# A nanobody against a CPCC domain

The target is a cysteine-rich CPCC domain-containing protein from Gammaproteobacteria.

Target sequence: MKREQAINGLFVCPCCGYATLGEICNYEICGICFWEDDGQDDLETGECWGGPNYISLEEGRLNFLKIGVSDPKDKRCVRRPKESDINFSKYKISNGTVVRAENT

Starting nanobody, numbered sequentially rather than by an antibody scheme: QVQLVESGGGVVQPGRSLRLSCAASGFIADVIREGWYRQAPGKQRELVASIHVGRGGIYYADSVKGRFTISRDNSKNTMYLQMNSLKPEDTAVYYCAKVKLDEGETIEKVWGQGTQVTVSS

The predicted pose of the binder on its target:
């Protein structure tokens, strides 16, 4: 799946949905959720790819929604979203799993 | 600007060893991840080995596990990759990278320029 690019010129982080990445699939770390972009996206989100994240994308998304970071051990490494950040892909928890919220 | 410089690459026969070094040109505070990546011609860059500071531990890609060892020497501010039992499939440009954090406000990933490793008979 091709990565979405927001109007600010940044690519969407597959974990938190904010447009924070200057490149795609090149191990850039999202400053909002600390996901390291190893190329995972919506396909097969339940599979753990090993490092550098050590958790599945589904788990990373769930953690972000609950506590604001992809992995709890990295909590102090992230920043909170601010008004200038673009939340391009919106996620929510439904029946214990992460789904896309309505796009508007 | 602090730079990372890799060294130790070269041309070797299969089964031989190389040790790569990653030296920083100056002090880098608050490093939270560091590691080695490689990129073969026409392929995507892949993570080879990494160190997470604190509780994250050490990771190796399956393709190198048991053959490569990542380490660091804090007294020399240098990270190493010991590569044993080299195979032609290990041929790539090897990059080191470090991730620094400034109290949660800015994440910066610093890359080295790369060192060529060629494994051929």
């Amino acid at each position: 799946m091709k990565r979405e690019q927001a109007i600010n010129g940044l690519f969407v982080c597959p974990c938190c949905g904010y447009a924070t990445l200057g490149e795609i699939c090149n191990y850039e770390i999202c400053g909002i959720c600390f996901w390291e972009d190893d190329g995972q996206d919506d396909l097969e989100t339940g599979e753990c790819w090993g490092g550098p994240n050590y958790i599945s994308l589904e788990e990373g998304r769930l953690n972000f929604l609950k506590i604001g970071v992809s992995d709890p051990k990295d909590k102090r490494c992230v920043r909170r979203p601010k008004e200038s950040d673009i939340n391009f892909s919106k996620y929510k928890i439904s029946n214990g799993t992460v789904v896309r919220a309505e796009n508007t | 600007q602090v730079q990372l410089v890799e060294s130790g690459g070269g041309v070797v026969q299969p089964g031989r060893s190389l040790r790569l070094s990653c030296a920083a040109s100056g002090f880098i505070a608050d490093v939270i991840r560091e590691g080695w990546y490689r990129q073969a011609p026409g392929k995507q860059r892949e993570l080879v080995a990494s160190i997470h500071v604190g509780r994250g531990g050490i990771y190796y890609a399956d393709s190198v596990k048991g053959r490569f060892t990542i380490s660091r020497d804090n007294s020399k501010n240098t990270m190493y990759l010991q590569m044993n039992s080299l195979k032609p499939e290990d041929t790539a440009v090897y990059y080191c990278a470090k991730v620094k954090l400034d109290e949660g406000e800015t994440i910066e990933k610093v890359w080295g320029q790369g060192t060529q490793v060629t494994v051929s008979s």

Every structure and binding outcome here comes from computer prediction, not measurement.

## CDR2 and the central interface

Q: What happens when Y59F removes a hydroxyl from the binder's CDR2?

A: Predicted affinity holds steady, so the starting design remains the current lead. Both rings rest on target Y54, and phenylalanine also reaches target G50 and G51. The hydroxyl seems dispensable.

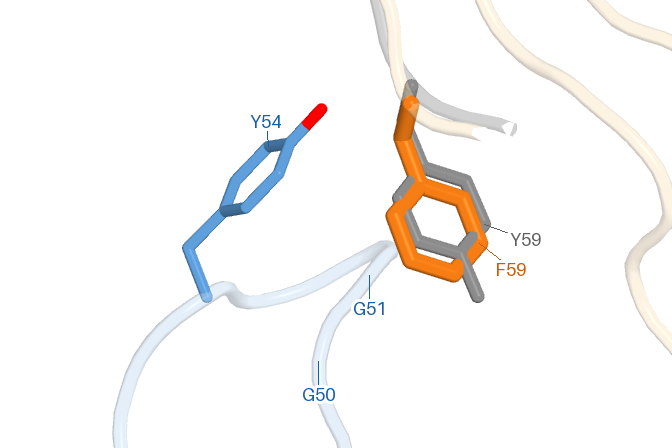
Y59F with target G50, G51 and Y54, showing the old side chain in gray, the new in orange and the target in blue. In every panel, a dashed line is a polar contact in that particular model; the text follows the consensus of the predictions, so the two can differ.

Q: How do I32M and R33V in CDR1 fare with V99I and I107Q in CDR3?

A: The design ranks far worse. The original residues cover target I29, F34 and C77 and form salt bridges to target E36 and D74. The mutant cannot be placed reliably, so its contacts offer no explanation.

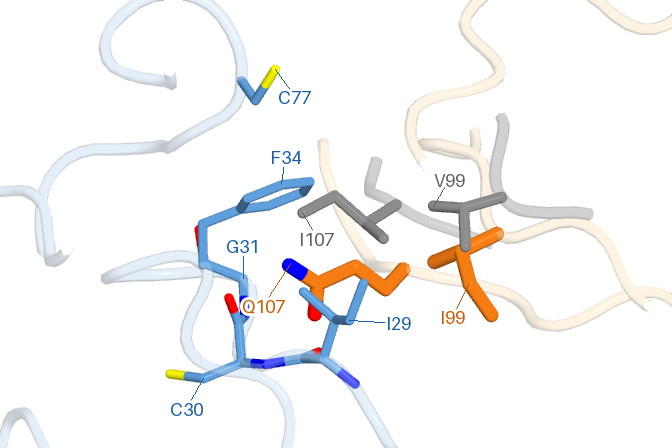
I107Q and V99I with target I29, F34 and C77.

Q: What about R33K alone?

A: Predicted affinity rises, making this the current lead. Lysine keeps arginine's contacts with target F34 and E36, gives up target D74 and hydrogen-bonds to the backbone of target P52. Binder H52 now bonds to D74 instead. The smaller cation may fit better while easing repulsion from target K73.

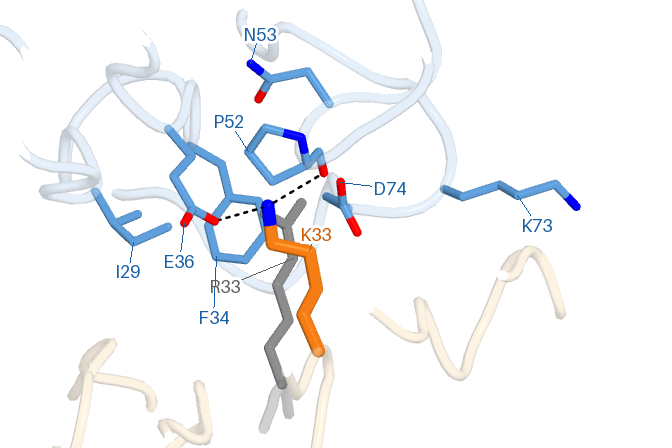
R33K with target F34, E36, P52, K73 and D74.

Q: Does S50T in CDR2 matter?

A: The ranking hardly moves, and serine stays. Threonine loses serine's hydrogen bonds to target Y54, suggesting that they contribute little or that a new contact between binder R45 and target Y27 compensates.

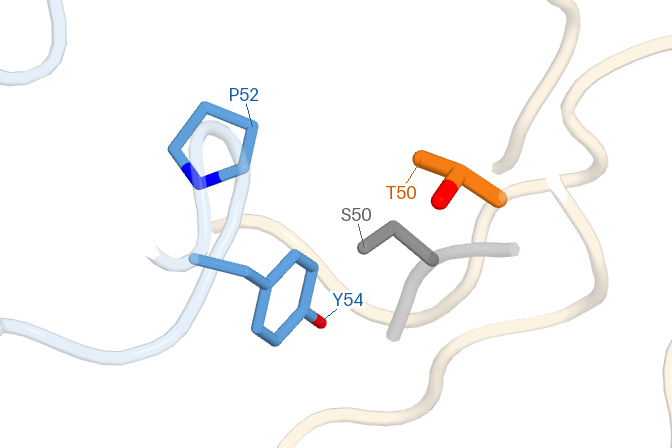
S50T with target P52 and Y54.

Q: What does G57L do in the same loop?

A: It is expected to enhance affinity and joins the current lead. Glycine only grazes target Y54, whereas leucine lies against it, probably burying more of the aromatic ring even as binder R55 leaves it.

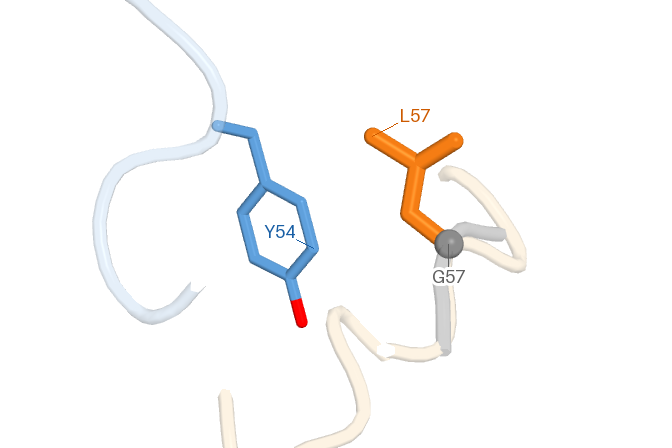
G57L with target Y54.

## The loops around the target's helix

Q: What follows from E105P in CDR3?

A: Predicted affinity is essentially unchanged, so the mutation is set aside. Glutamate has no stable partner, and proline only brushes R76 in the target's helix, which binder L101 now contacts.

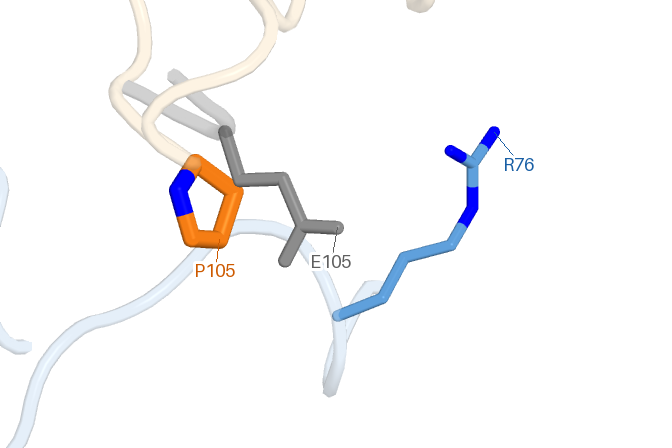
E105P with target R76.

Q: And if E105P comes with K100L in CDR3 and R55T in CDR2?

A: The design ranks better, and all three carry forward. P105 now sits against target C77 and V78, while position 100 still has no steady contact. T55 gives up arginine's salt bridge to target D71 but touches target K73 without a like charge. Less repulsion and more nonpolar packing may both help, though no single mutation can take the credit.

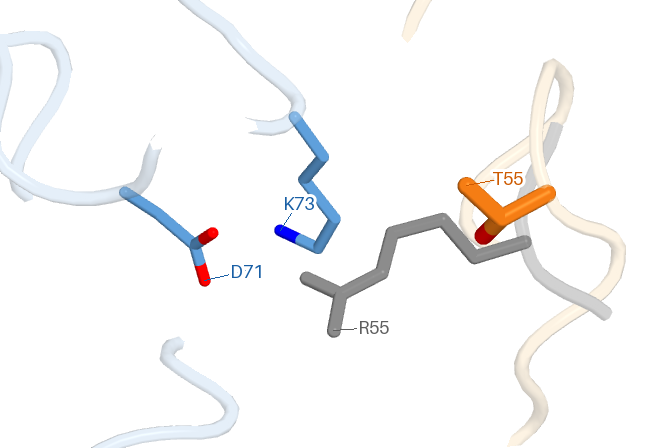
R55T with target D71 and K73.

Q: Where do D30S, L57I, P105A and I107F, spread over all three loops, leave the design?

A: Predicted affinity falls. F107 adds target C30 and G31 to isoleucine's contacts, but S30 loses the salt bridge to target R76, I57 loses target K73, and A105 withdraws from target C77 and V78. These losses may outweigh the larger ring's packing.

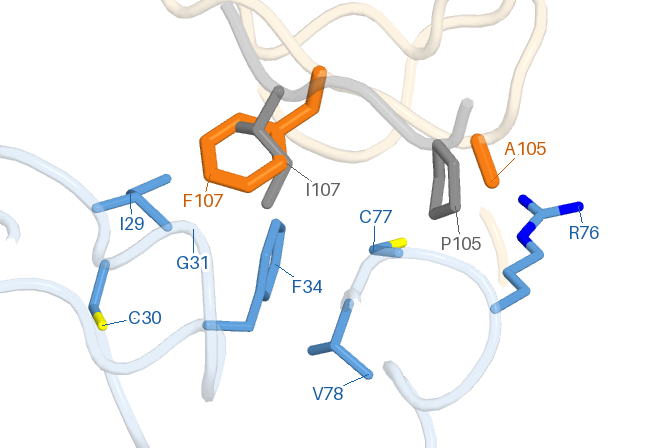
I107F and P105A with target I29, F34, C77 and V78.

## CDR1 and CDR3 at the nonpolar patch

Q: What if I32R puts a charge in CDR1?

A: Predicted affinity falls sharply. Isoleucine touches target F34 and C77, while arginine keeps only C77. A long, charged side chain is probably ill suited to this nonpolar surface.

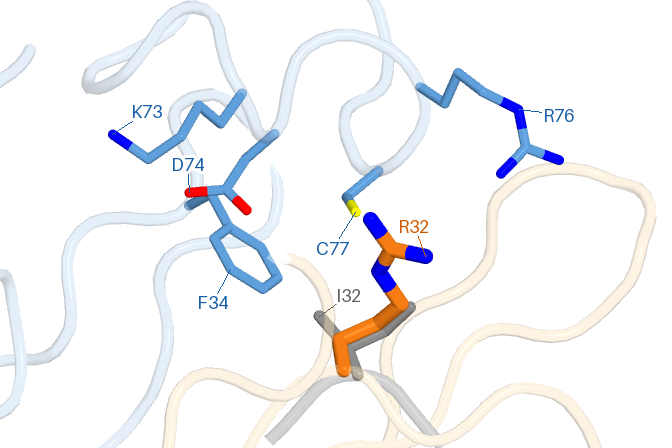
I32R with target F34 and C77.

Q: How does lengthening a CDR1 acid with D30E compare?

A: It ranks about level, and the current lead stands. Either acid forms a salt bridge with target R76, so length seems unimportant.

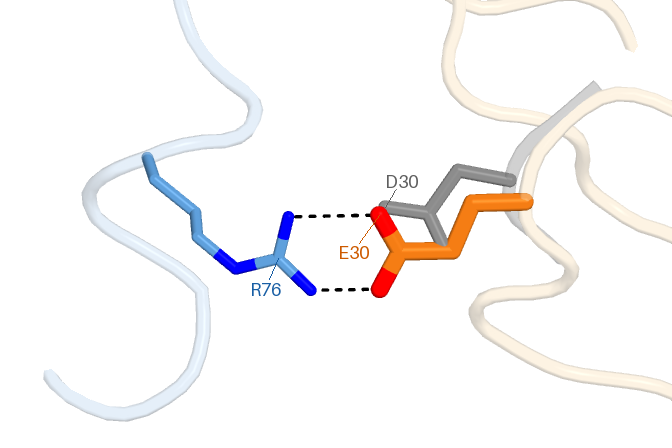
D30E with target R76.

Q: What is the effect of V99A in CDR3?

A: It is expected to reduce affinity greatly. Valine nestles against I29 and F34 on the target's strands, whereas alanine scarcely reaches I29. Removing two methyl groups likely leaves a gap, and contacts with the target's helix shift too.

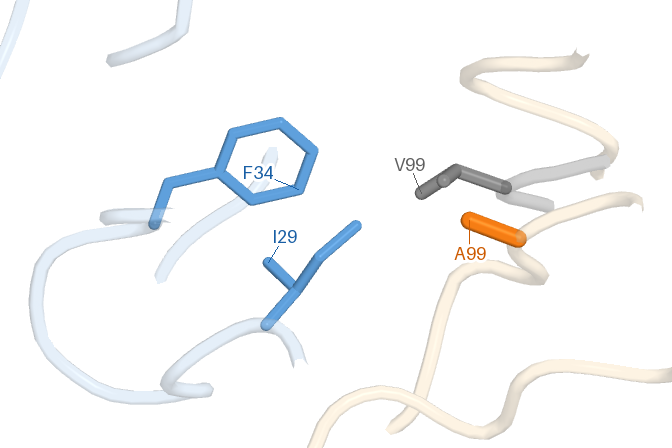
V99A with target I29 and F34.

Q: How do I32P, Y59L and L101E, one per loop, fare together?

A: The design ranks much worse. P32 retains target F34 and C77, and L59 moves from target G50 and G51 to P52 and Y54. E101 trades packing against the helix for a salt bridge to target R76, which binder D30 loses. Proline may distort CDR1, or the buried surface may suffer, but the causes are not separable.

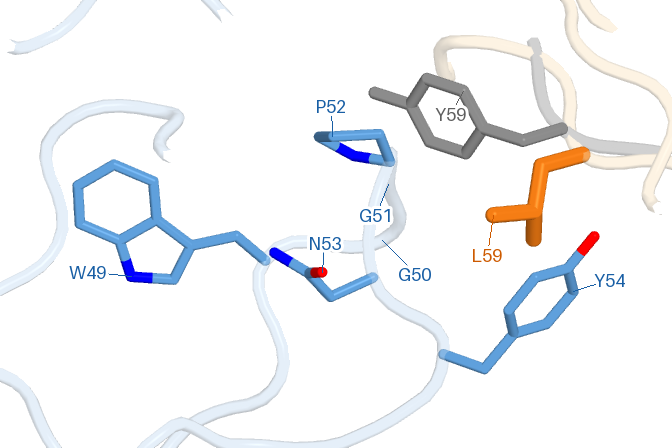
Y59L with target G50, G51, P52 and Y54.

## The rim and the polar contacts

Q: What comes of D30E in CDR1, N replacing S in CDR2 (S50N), and D102Y and T106R in CDR3?

A: Predicted affinity rises, and all four enter the current lead. E30 keeps the bridge to target R76, and N50 hydrogen-bonds to target Y54, which serine only skims. Positions 102 and 106 have no stable target contact before or after. D30E alone is neutral, and the contacts do not settle which change helps.

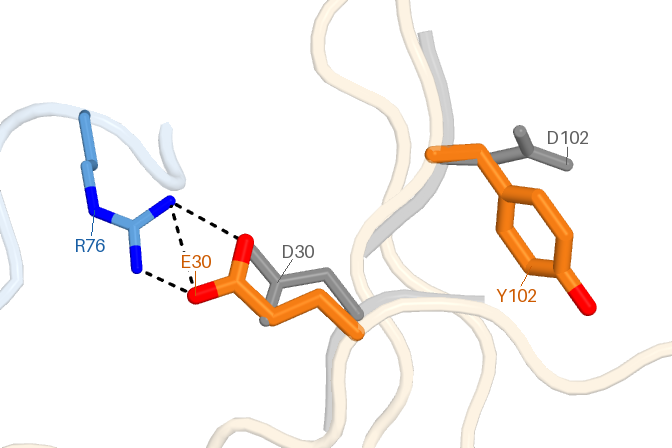
D30E and D102Y with target R76.

Q: What about V31I in CDR1, N50S in CDR2, and P105G and K109L in CDR3?

A: Predicted affinity falls steeply. L109 cannot make lysine's salt bridge to target E36 or its hydrogen bond to the backbone of target Y27, and G105 leaves target C77 and V78. These losses are the likelier causes, since S50 still bonds to target Y54 and position 31 has no steady partner.

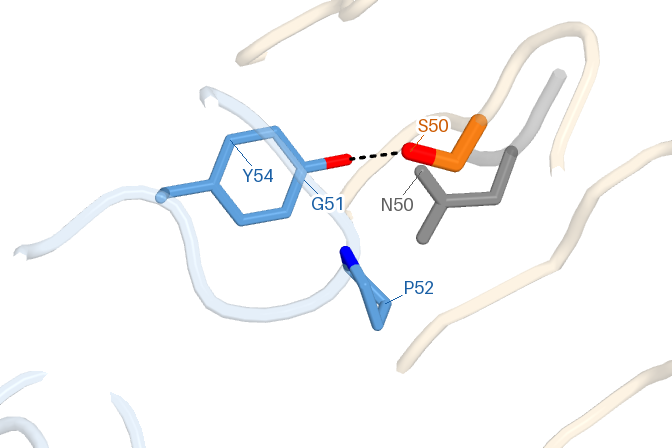
N50S with target G51, P52 and Y54.

Q: How does a design with L57P, Y59A, P105T and K109A rank?

A: It ranks worse. A109 loses target Y27 and E36, T105 only brushes the helix, P57 loses target K73, and A59 shifts from the target's glycines to Y54. Any of these could contribute.

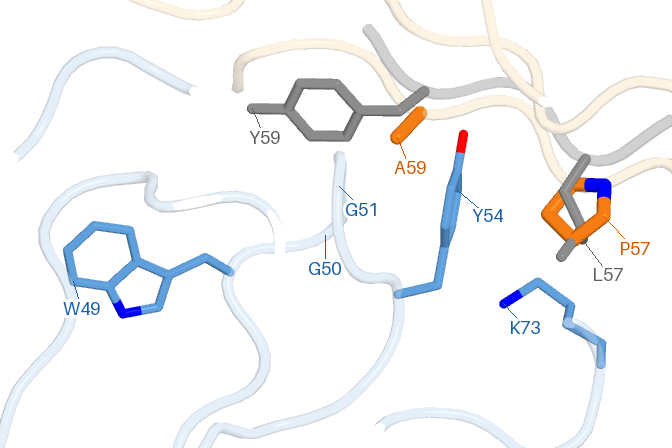
Y59A and L57P with target G50, G51, Y54 and K73.

## CDR1 and CDR2 beside the target's aromatic rings

Q: What does L57T do on its own?

A: Predicted affinity stays about the same, and leucine is retained. Threonine loses target K73 and a backbone hydrogen bond to target Y54 but still rests on that tyrosine. Covering Y54 seems to be what counts.

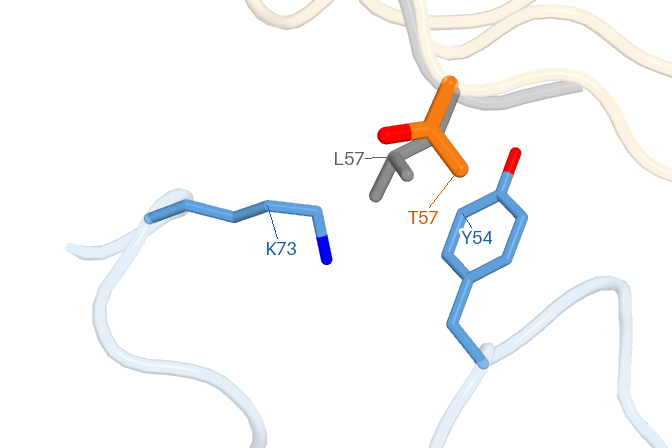
L57T with target Y54 and K73.

Q: What happens with I32L, K33S, N50D and Y59N?

A: Together they are expected to reduce affinity. L32 preserves isoleucine's contacts, but S33 loses target F34, E36 and P52. D50 drops the hydrogen bond to target Y54, and N59 moves onto that ring from the target's glycines. Losing the lysine is a plausible cause, though it is not isolated.

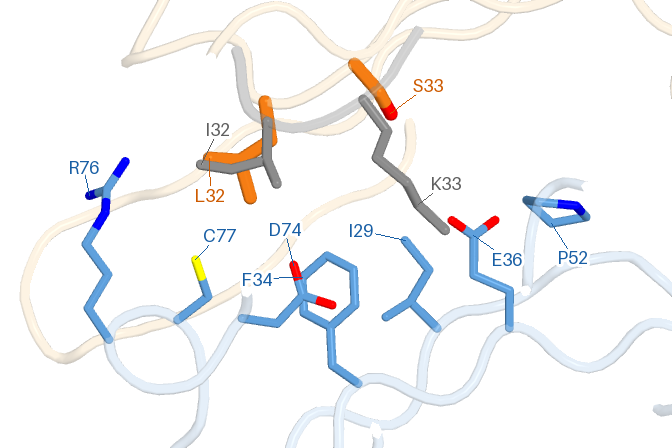
I32L and K33S with target F34, E36, P52 and C77.

Q: Where do V31I, I32V, N50S and K109L place the design?

A: It ranks worse than the current lead. The shorter V32 misses target F34, L109 forfeits the bonds to target Y27 and E36, and S50 only grazes target Y54. Position 31 still has no partner. Both packing and charge pairing may account for the drop.

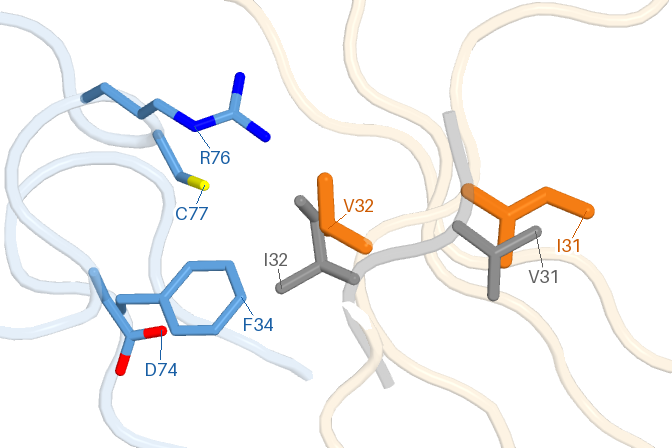
I32V and V31I with target F34 and C77.

Q: What results from E30L, N50G, I58F and Y59F?

A: The ranking is about even, so the current lead stays. L30 loses the bridge to target R76 and G50 the hydrogen bond to target Y54. Position 58 skims Y54 either way, while F59 adds packing against it. The lost bonds seem minor or compensated.

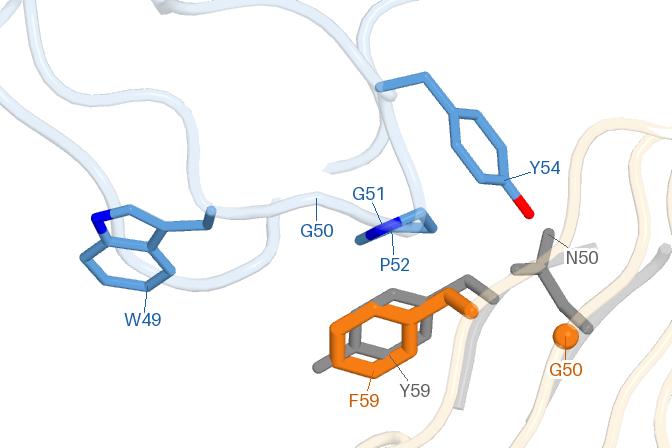
Y59F and N50G with target G50, G51, P52 and Y54.

## The whole interface

The best design carries D30E, R33K, S50N, R55T, G57L, K100L, D102Y, E105P and T106R. It ranks far better than the start, and its interface is predicted with confidence.

Final sequence: QVQLVESGGGVVQPGRSLRLSCAASGFIAEVIKEGWYRQAPGKQRELVANIHVGTGLIYYADSVKGRFTISRDNSKNTMYLQMNSLKPEDTAVYYCAKVLLYEGPRIEKVWGQGTQVTVSS

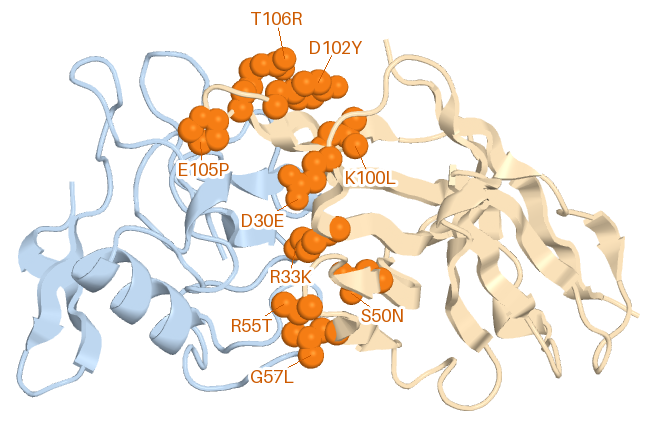
The final complex, with the target pale blue, the binder pale orange and side chains that differ from the start as orange spheres.

The predictions favor a nonpolar core in which binder I32, V99 and I107 cover target I29, F34 and C77. Beside it, binder K33 and K109 pair with target E36, and lysine is preferred to arginine at 33. The framework residues Y37, L47 and W111 contact target Y27, though no mutation tests them.

In CDR2, the predictions favor a side chain at 57 that covers target Y54, whether leucine or threonine. An uncharged T55 beside target K73 and P105 against target C77 and V78 are favored as part of a group. Binder positions 30 and 50 appear tolerant, and 59 accepts tyrosine or phenylalanine.

For predicted affinity, the clearest things to avoid are arginine at binder position 32 and alanine at 99. Every design that removes the positive charge at 33 or 109 also ranks worse, although always alongside other mutations.